The target was an ImmA/IrrE family metallo-endopeptidase from Fructilactobacillus, with the sequence: MTNIEKLIARHPELTFTFENMPKGLCGLNVGNEIIINKNLDDQEQLQWLYEEIEHHRLSVGDISEYQNGTNSHQEYVARKSAMQKCVPKSSLNKVLKLKPDNDFEVADELGVSLDYLHEVAQIYGFRFK

The starting design was an 84-residue minibinder, with the sequence: MSEKEKIEEAIVLKKAVKKALKEYKKGKIDTRKFINFIIRIADVLEPDEELQRLIFKSLKIEAKYLGIKLEDLEELLKKYGVIN

Folding the sequences together gives this model.
Amino acid sequence: MTNIEKLIARHPELTFTFENMPKGLCGLNVGNEIIINKNLDDQEQLQWLYEEIEHHRLSVGDISEYQNGTNSHQEYVARKSAMQKCVPKSSLNKVLKLKPDNDFEVADELGVSLDYLHEVAQIYGFRFK
Amino acid sequence: MSEKEKIEEAIVLKKAVKKALKEYKKGKIDTRKFINFIIRIADVLEPDEELQRLIFKSLKIEAKYLGIKLEDLEELLKKYGVIN
Repeated sequence: MTNIEKLIARHPELTFTFENMPKGLCGLNVGNEIIINKNLDDQEQLQWLYEEIEHHRLSVGDISEYQNGTNSHQEYVARKSAMQKCVPKSSLNKVLKLKPDNDFEVADELGVSLDYLHEVAQIYGFRFK
Repeated sequence: MSEKEKIEEAIVLKKAVKKALKEYKKGKIDTRKFINFIIRIADVLEPDEELQRLIFKSLKIEAKYLGIKLEDLEELLKKYGVIN
């Protein structure tokens, strides 16, 4: 099973659909339905799935990717929690023990984008050289 | 973008805004959640005025079917800067 399929299987209480959406709209959460833009690559779809699921779980009602800084703390908390679930510190440490040649190899092994890896590392207080 | 892809996007967004309004009417989401959802969609649609108008028209039609007074919906949207 892909990582997307495994994640969806862990949340039988949610409905997941992948649909055409305008550029700039990566995911939506309405009721118990999570809608992901089907035109994103697999890495980005996985990252947005984690984020939308976390928004649903933490749900207090102020989450939007178009929100400015007025709700930034709640968006930060949800994004931080989602990243820690998508890339647990233990998983990052396991890959680092393999002594990869560069940060791209780390991101590839974890199945995330390079930019996402750097955000996760920042949360854990870690920097790639 | 093809006309087919534009139609598919419109269908997805129409269903999404109708569902959001139903959830709001039922009290399952509060005013802030509903408005943030609509703002998010409106901001993405801003370059495509025709699609934006179509989506807001669908929202108003659904409000009528749900027994929500249109002036109440419009006042709410104006209060939060979604429409003028």

The site combined a nonpolar patch on the target's strands and loops (Met21, Pro22, Leu25, Leu28 and Val30) with acidic residues, among them Glu19, Glu33 and Glu52. The binder's first helix ran past target residues 19 to 22 and on to Val30 and Glu33. Its second helix set Phe37 and Val44 against the patch and paired Arg40 with target Glu52. All structures and outcomes described here were computed rather than measured, the effect of each mutation being inferred from a predicted interface.

The starting design served as the first incumbent. From it was built a variant with lysine in place of Glu8, phenylalanine in place of Leu13 and glutamate in place of Arg40, which was predicted to be the weaker binder. Binder Glu8 had hydrogen-bonded to target Asn20, and Leu13 had rested on target Pro22. Arg40, besides its salt bridge, had contacted target Leu25 and the backbone of Gly27. The variant could not be placed reliably and was discarded. A carboxylate facing target Glu52 was a plausible liability, although that mutation was not isolated.

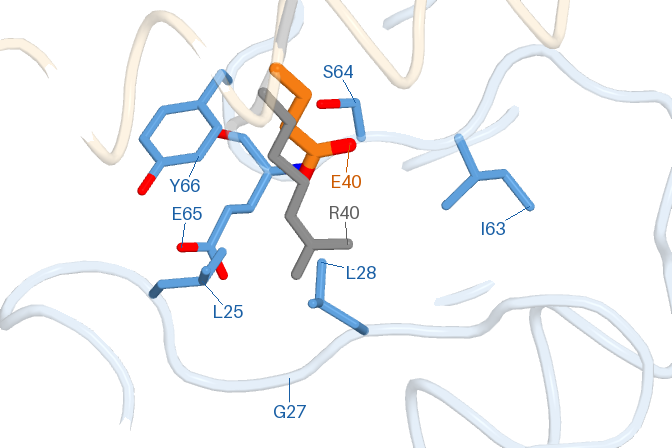
Glutamate in place of binder Arg40, overlaid on the earlier pose near target Leu25, Gly27 and Leu28, with the old side chain gray, the new one orange and target residues blue. Only one of the repeated predictions is pictured each time, with dashes for its possible hydrogen bonds; the description keeps to bonds found in a majority of the models.

With asparagine in place of Arg32, the design was expected to bind about as well as the incumbent, which was retained. This second-helix arginine had only grazed target Gln67, Thr70 and Asn71, and the asparagine was similarly marginal beside Gly69 and Gln74.

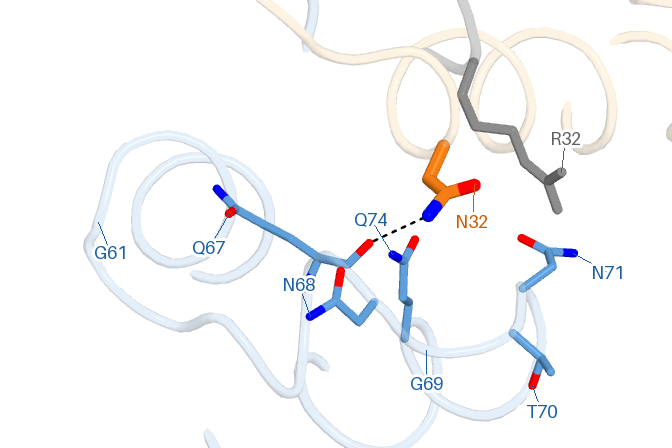
Asparagine in place of binder Arg32, near target Gln67, Gly69, Thr70, Asn71 and Gln74.

After methionine was put in place of Val44, the modelled affinity was essentially the same, and valine was kept. The valine had touched target Pro22 and Leu25, whereas methionine engaged only Leu25. Binder Leu13 also reached Leu25, and Arg32 gained hydrogen bonds to target Gln67 and Asn68, but Phe37 left target Leu28 and Arg40 lost its bond to Gly27. These gains and losses may have cancelled.

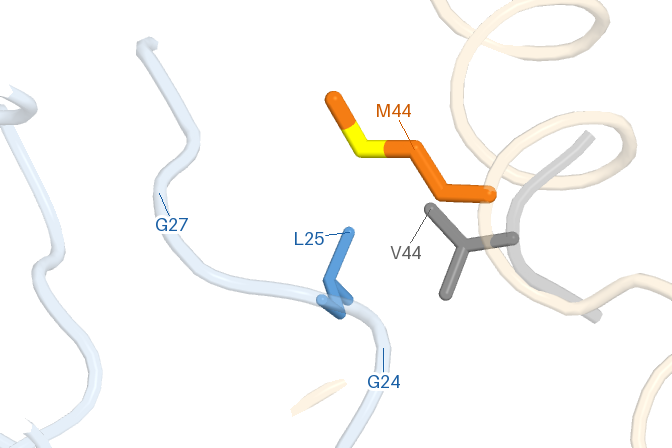
Methionine in place of binder Val44, near target Gly24, Leu25 and Gly27, with the old binder overlaid on the new pose.

According to the prediction, the variant with isoleucine in place of Phe37 bound better than the incumbent. Both side chains lay against target Leu28 and Val30, but the mutation brought new hydrogen bonds from the second helix, joining binder Lys33 to target Asn29 and binder Asn36 to target Glu75. The smaller, branched side chain probably covered the same nonpolar surface while letting the helix seat more favorably. This variant became the incumbent.

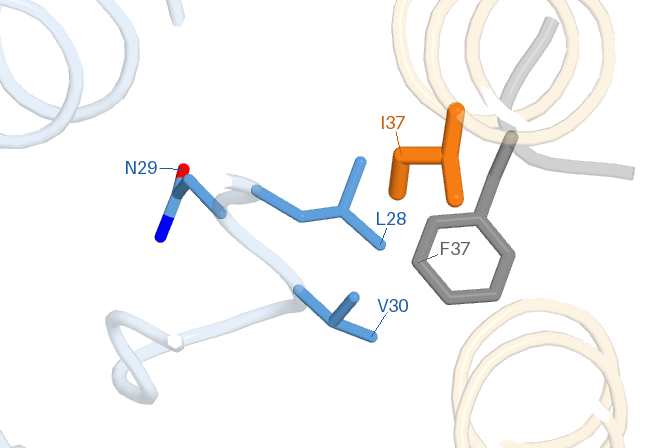
Isoleucine in place of binder Phe37, near target Leu28, Asn29 and Val30.

For the variant with glutamine in place of Glu8, glutamine in place of Lys33 and tyrosine in place of Ile37, the computed affinity declined sharply. No dependable binding mode emerged, and the incumbent stood. The mutations affected the bond to target Asn20, the contacts of Lys33 with target Asn29 and Ser59, and the packing over Leu28 and Val30. A bulky ring bearing a hydroxyl may have suited that nonpolar surface poorly, but either glutamine could have contributed.

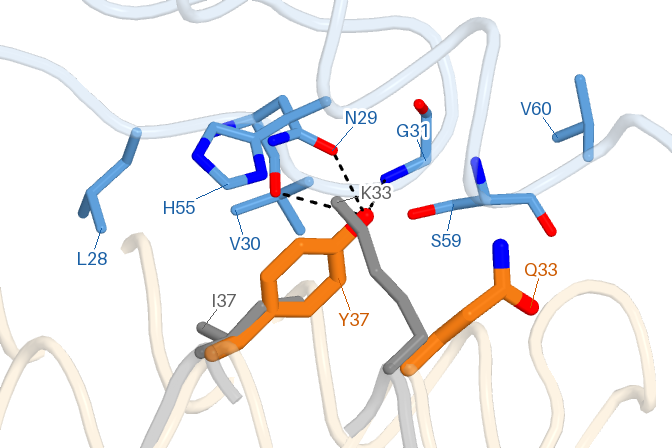
Tyrosine in place of binder Ile37 and glutamine in place of Lys33, near target Leu28, Asn29, Val30 and Ser59.

Threonine in place of Glu8, phenylalanine in place of Glu23 and valine in place of Arg40 were evaluated together and gave a far looser predicted binder, which was rejected. Its position on the target was uncertain. In the incumbent, binder Glu23 merely brushed target Gly31, whereas Arg40 bridged target Glu52 and Glu75, bonded to the Gly27 backbone and lay on Leu28. Valine could supply none of those polar interactions, a likely cost, though inseparable from those of the other mutations.

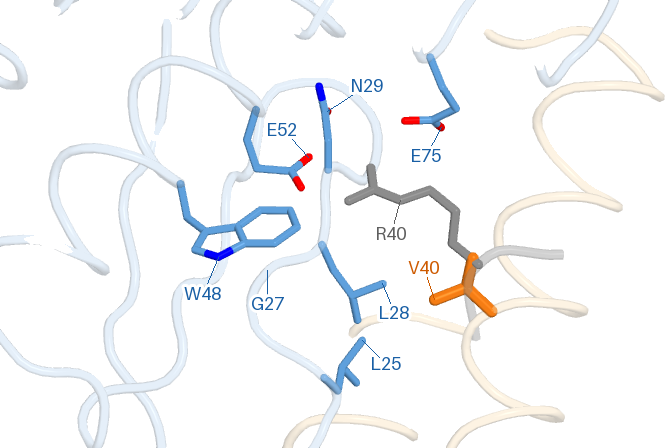
Valine in place of binder Arg40, near target Gly27, Leu28, Glu52 and Glu75.

A variant with threonine in place of Ala20 was built from the incumbent and was modelled as the weaker binder of the two. Either residue made only glancing contact from the first helix to target Val30. The losses appeared on the second helix, where binder Arg32 lost a bond to the target Gly69 backbone, and Lys33 and Ile37 lost packing against target Asn29 and Leu28, respectively. The larger, β-branched threonine may have disturbed how the helices sat together. Alanine was retained.

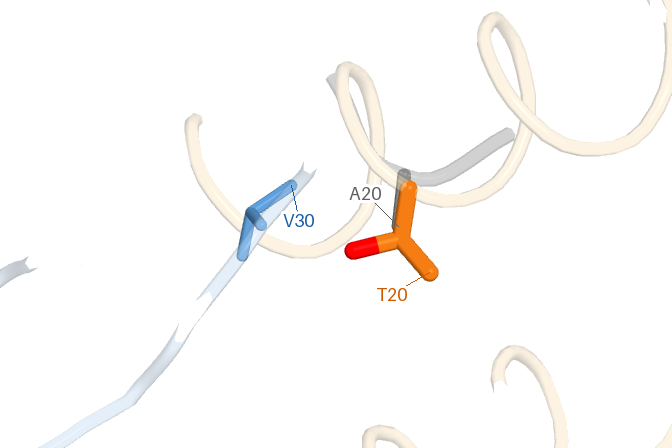
Threonine in place of binder Ala20, near target Val30.

With alanine in place of Glu23, the design was expected to bind worse, and it was set aside. The slight contact between this first-helix position and target Gly31 disappeared, and binder Ile37 again lost target Leu28. A peripheral residue thus seemed to influence packing nearer the center of the interface.

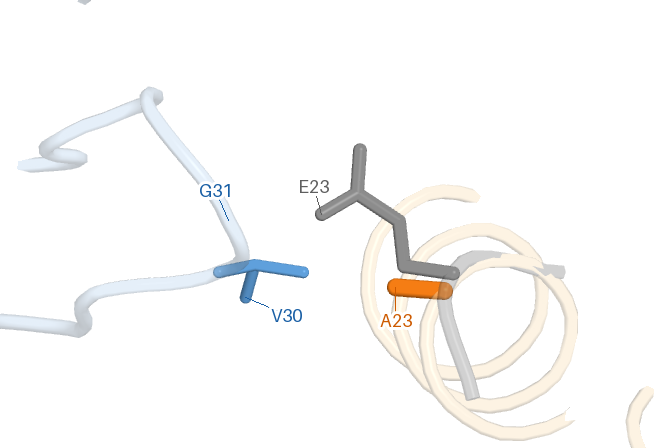
Alanine in place of binder Glu23, near target Val30 and Gly31.

After aspartate was put in place of Glu23, the predicted affinity was much lower, and the complex had no well-defined arrangement. Aspartate preserved the charge while shortening the side chain by one methylene, so charge alone appeared insufficient. The glutamate's faint contact with target Gly31 did not explain so large an effect. The incumbent was unchanged.

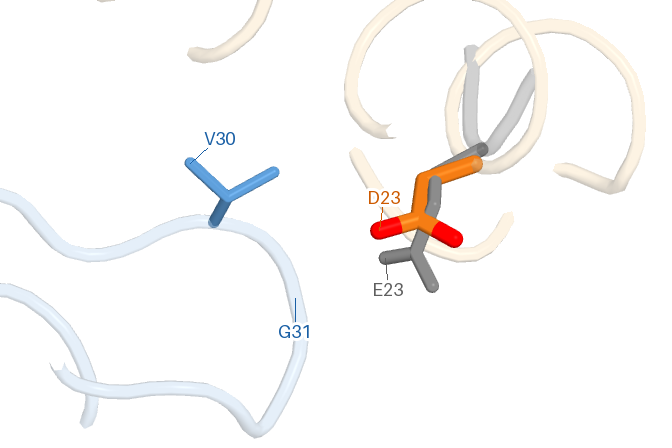
Aspartate in place of binder Glu23, overlaid on the earlier pose near target Val30 and Gly31.

According to the prediction, a variant with lysine in place of Glu9, lysine in place of Arg40 and serine in place of Val44 bound far worse than the incumbent. It lacked a trustworthy pose and was dropped. Binder Glu9 had lain along target Asn20, Met21 and Pro22, and Val44 against target Pro22, Gly24 and Leu25. Serine offered that loop less nonpolar surface, while lysine at position 40 kept the charge without arginine's broad hydrogen-bonding group. Either change, or the charge reversal at position 9, could have been responsible.

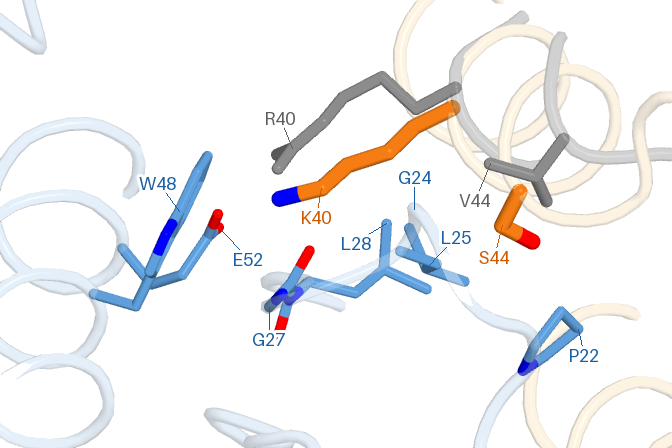
Lysine in place of binder Arg40 and serine in place of Val44, overlaid on the earlier pose near target Pro22, Leu25, Gly27 and Glu52.

For the variant with arginine in place of Lys15, the computed affinity improved. The lysine, on the first helix, had made no persistent contact, but arginine formed salt bridges with both Glu19 and Glu33 on the target's strands. Its longer reach and planar guanidinium group probably allowed it to span the two carboxylates. Arg15 joined Ile37 in the new incumbent.

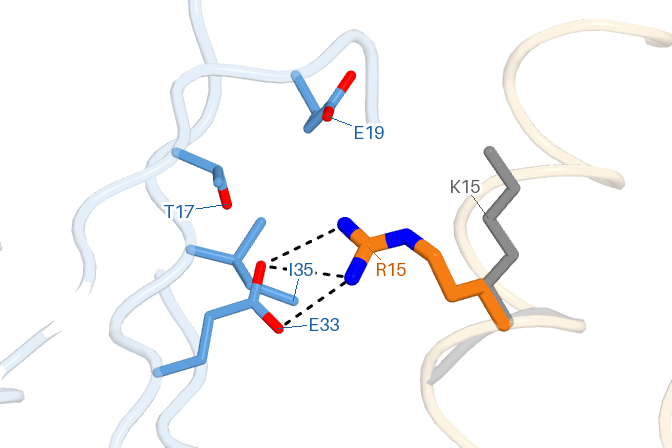
Arginine in place of binder Lys15, near target Thr17, Glu19, Glu33 and Ile35.

Asparagine in place of Glu9 was evaluated next and gave a looser binder in the model, so it was not adopted. The shorter side chain kept target Met21 and Pro22 but no longer reached Asn20. Binder Val12 also lost target Met21, and Val44 lost target Gly24, suggesting that length at position 9 helped hold the binder against this loop.

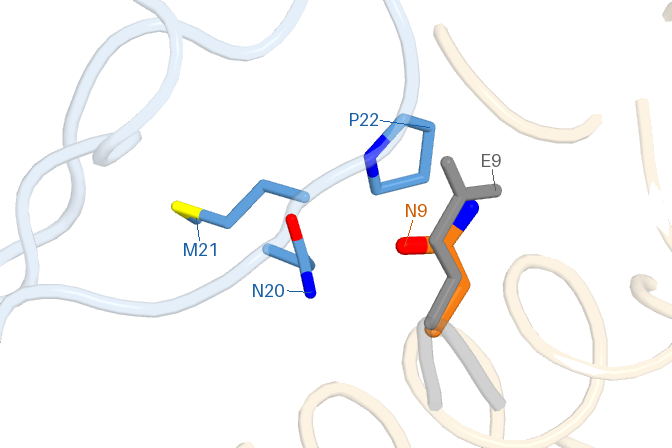
Asparagine in place of binder Glu9, near target Asn20, Met21 and Pro22.

A variant with lysine in place of Tyr65 was built from the incumbent and was predicted to bind neither more strongly nor more weakly. This position, on the binder's third helix, had no lasting contact with the target as either residue, consistent with its tolerance of such different chemistry. Tyrosine stayed.

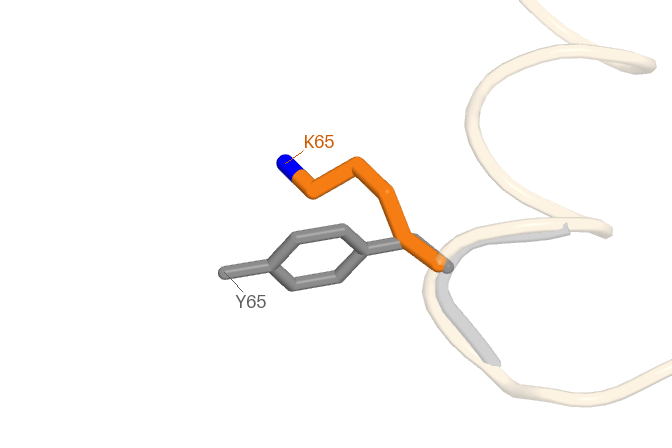
Lysine in place of binder Tyr65, with no target residue close enough to be drawn.

With methionine in place of Glu9, the design was expected to bind about the same, and the incumbent remained. Methionine preserved the packing on target Asn20, Met21 and Pro22, although binder Arg32 lost its bond to the target Gly69 backbone. Together with the asparagine result, this suggested that position 9 needed an extended side chain more than a negative charge.

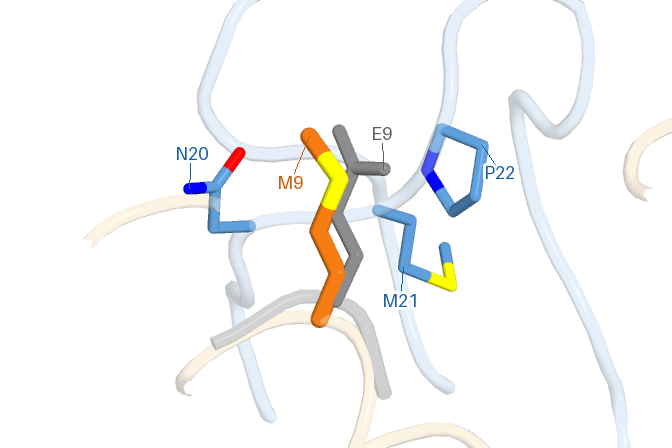
Methionine in place of binder Glu9, near target Asn20, Met21 and Pro22.

After the introduction of phenylalanine in place of Ala16, serine in place of Asn36 and leucine in place of Val44, the modelled affinity was much lower. Phenylalanine reached target Met21, Leu28 and Ile35, where alanine had only skimmed Leu28 and Val30. However, serine lost the hydrogen bond to target Glu75, and leucine lost target Pro22. Binder Glu9 also left target Asn20, and Val12 left target Glu19 and Met21. The added bulk may have propped the first helix away from the surface. None of these mutations was kept.

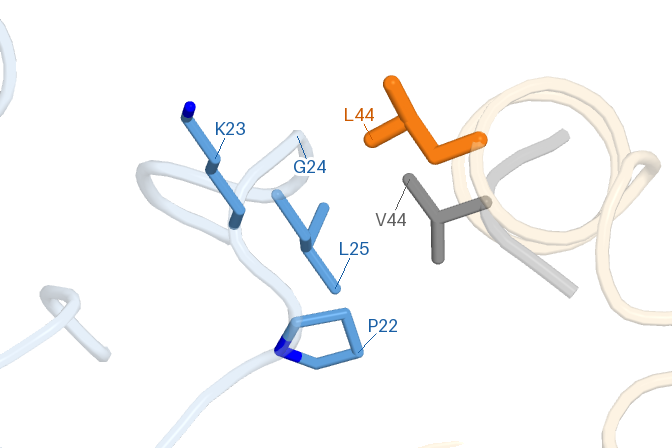
Leucine in place of binder Val44, near target Pro22, Lys23, Gly24 and Leu25.

According to the prediction, the variant with methionine in place of Glu9, asparagine in place of Asp30 and alanine in place of Val44 bound better than the incumbent, which it replaced. Methionine again covered target Asn20 to Pro22, and binder Arg32 again lost target Gly69. Asn30, in a binder loop, lightly touched target Gln67, where aspartate had made no stable contact. Ala44 kept target Gly24 and Leu25 but gave up Pro22. Since methionine alone had been neutral, the gain presumably involved one or both of the other mutations. Less negative charge near an acidic target, or less bulk against its loop, may have helped, but the contacts did not settle the matter.

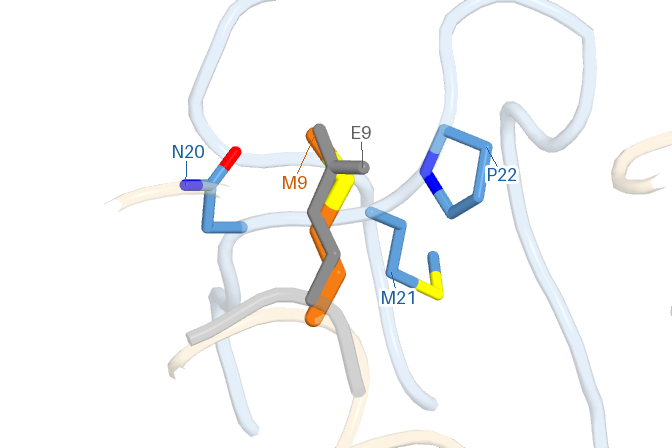
Methionine in place of binder Glu9, beside target Asn20, Met21 and Pro22.

For the variant with phenylalanine in place of Leu13, glutamate in place of Lys19 and lysine in place of Arg40, the computed affinity declined steeply. Phenylalanine added contact with target Leu25, but glutamate, though still on target Val30, forfeited the salt bridge to target Glu33. Lys40 still paired with target Glu52 and Glu75 but missed the Gly27 backbone. The binder shifted, separating its Arg15 from target Glu19 and breaking the bond from its Lys33 to target Asn29. Repulsion near target Glu33 and the lost backbone bond were both plausible causes, and the variant was rejected.

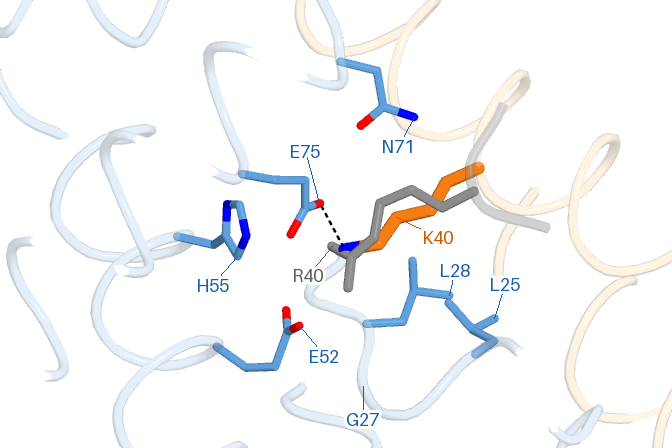
Lysine in place of binder Arg40, near target Gly27, Leu28, Glu52 and Glu75.

The best design therefore differed from the start by carrying Met9, Arg15, Asn30, Ile37 and Ala44. It was predicted to bind far better, through a confidently modelled interface, and had the sequence: MSEKEKIEMAIVLKRAVKKALKEYKKGKINTRKFINIIIRIADALEPDEELQRLIFKSLKIEAKYLGIKLEDLEELLKKYGVIN

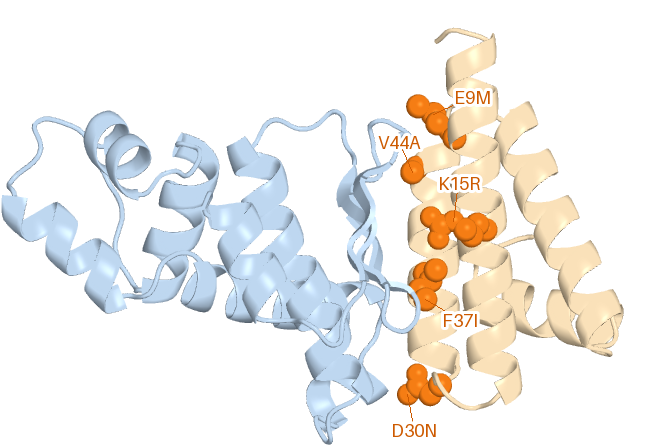
The final complex, with the target pale blue, the binder pale orange and the side chains that differ from the start shown as orange spheres.

Overall, the predictions favored two binder helices that covered the target's nonpolar patch and met its glutamates with basic side chains. On the first helix, they favored a long residue at position 9 along target Asn20 to Pro22, arginine at 15 between target Glu19 and Glu33, and retention of Ala20 and Glu23. Binder Glu8, Val12, Leu13 and Lys19 supplied further contacts, though none was tested alone. On the second helix, they favored isoleucine at 37 over target Leu28 and Val30, accompanied by packing from binder Ile41 and hydrogen bonds from Lys33 and Asn36. Alanine at 44 and asparagine at 30 were favored as part of a combination. Binder Arg40 linked target Glu52, Glu75 and the Gly27 backbone, and every variant lacking it fared worse, although each carried other mutations. The predictions argued against shortening positions 9 or 23 and against threonine at 20, and more tentatively against aromatic bulk at 13, 16 or 37 and acidic residues facing the target's carboxylates.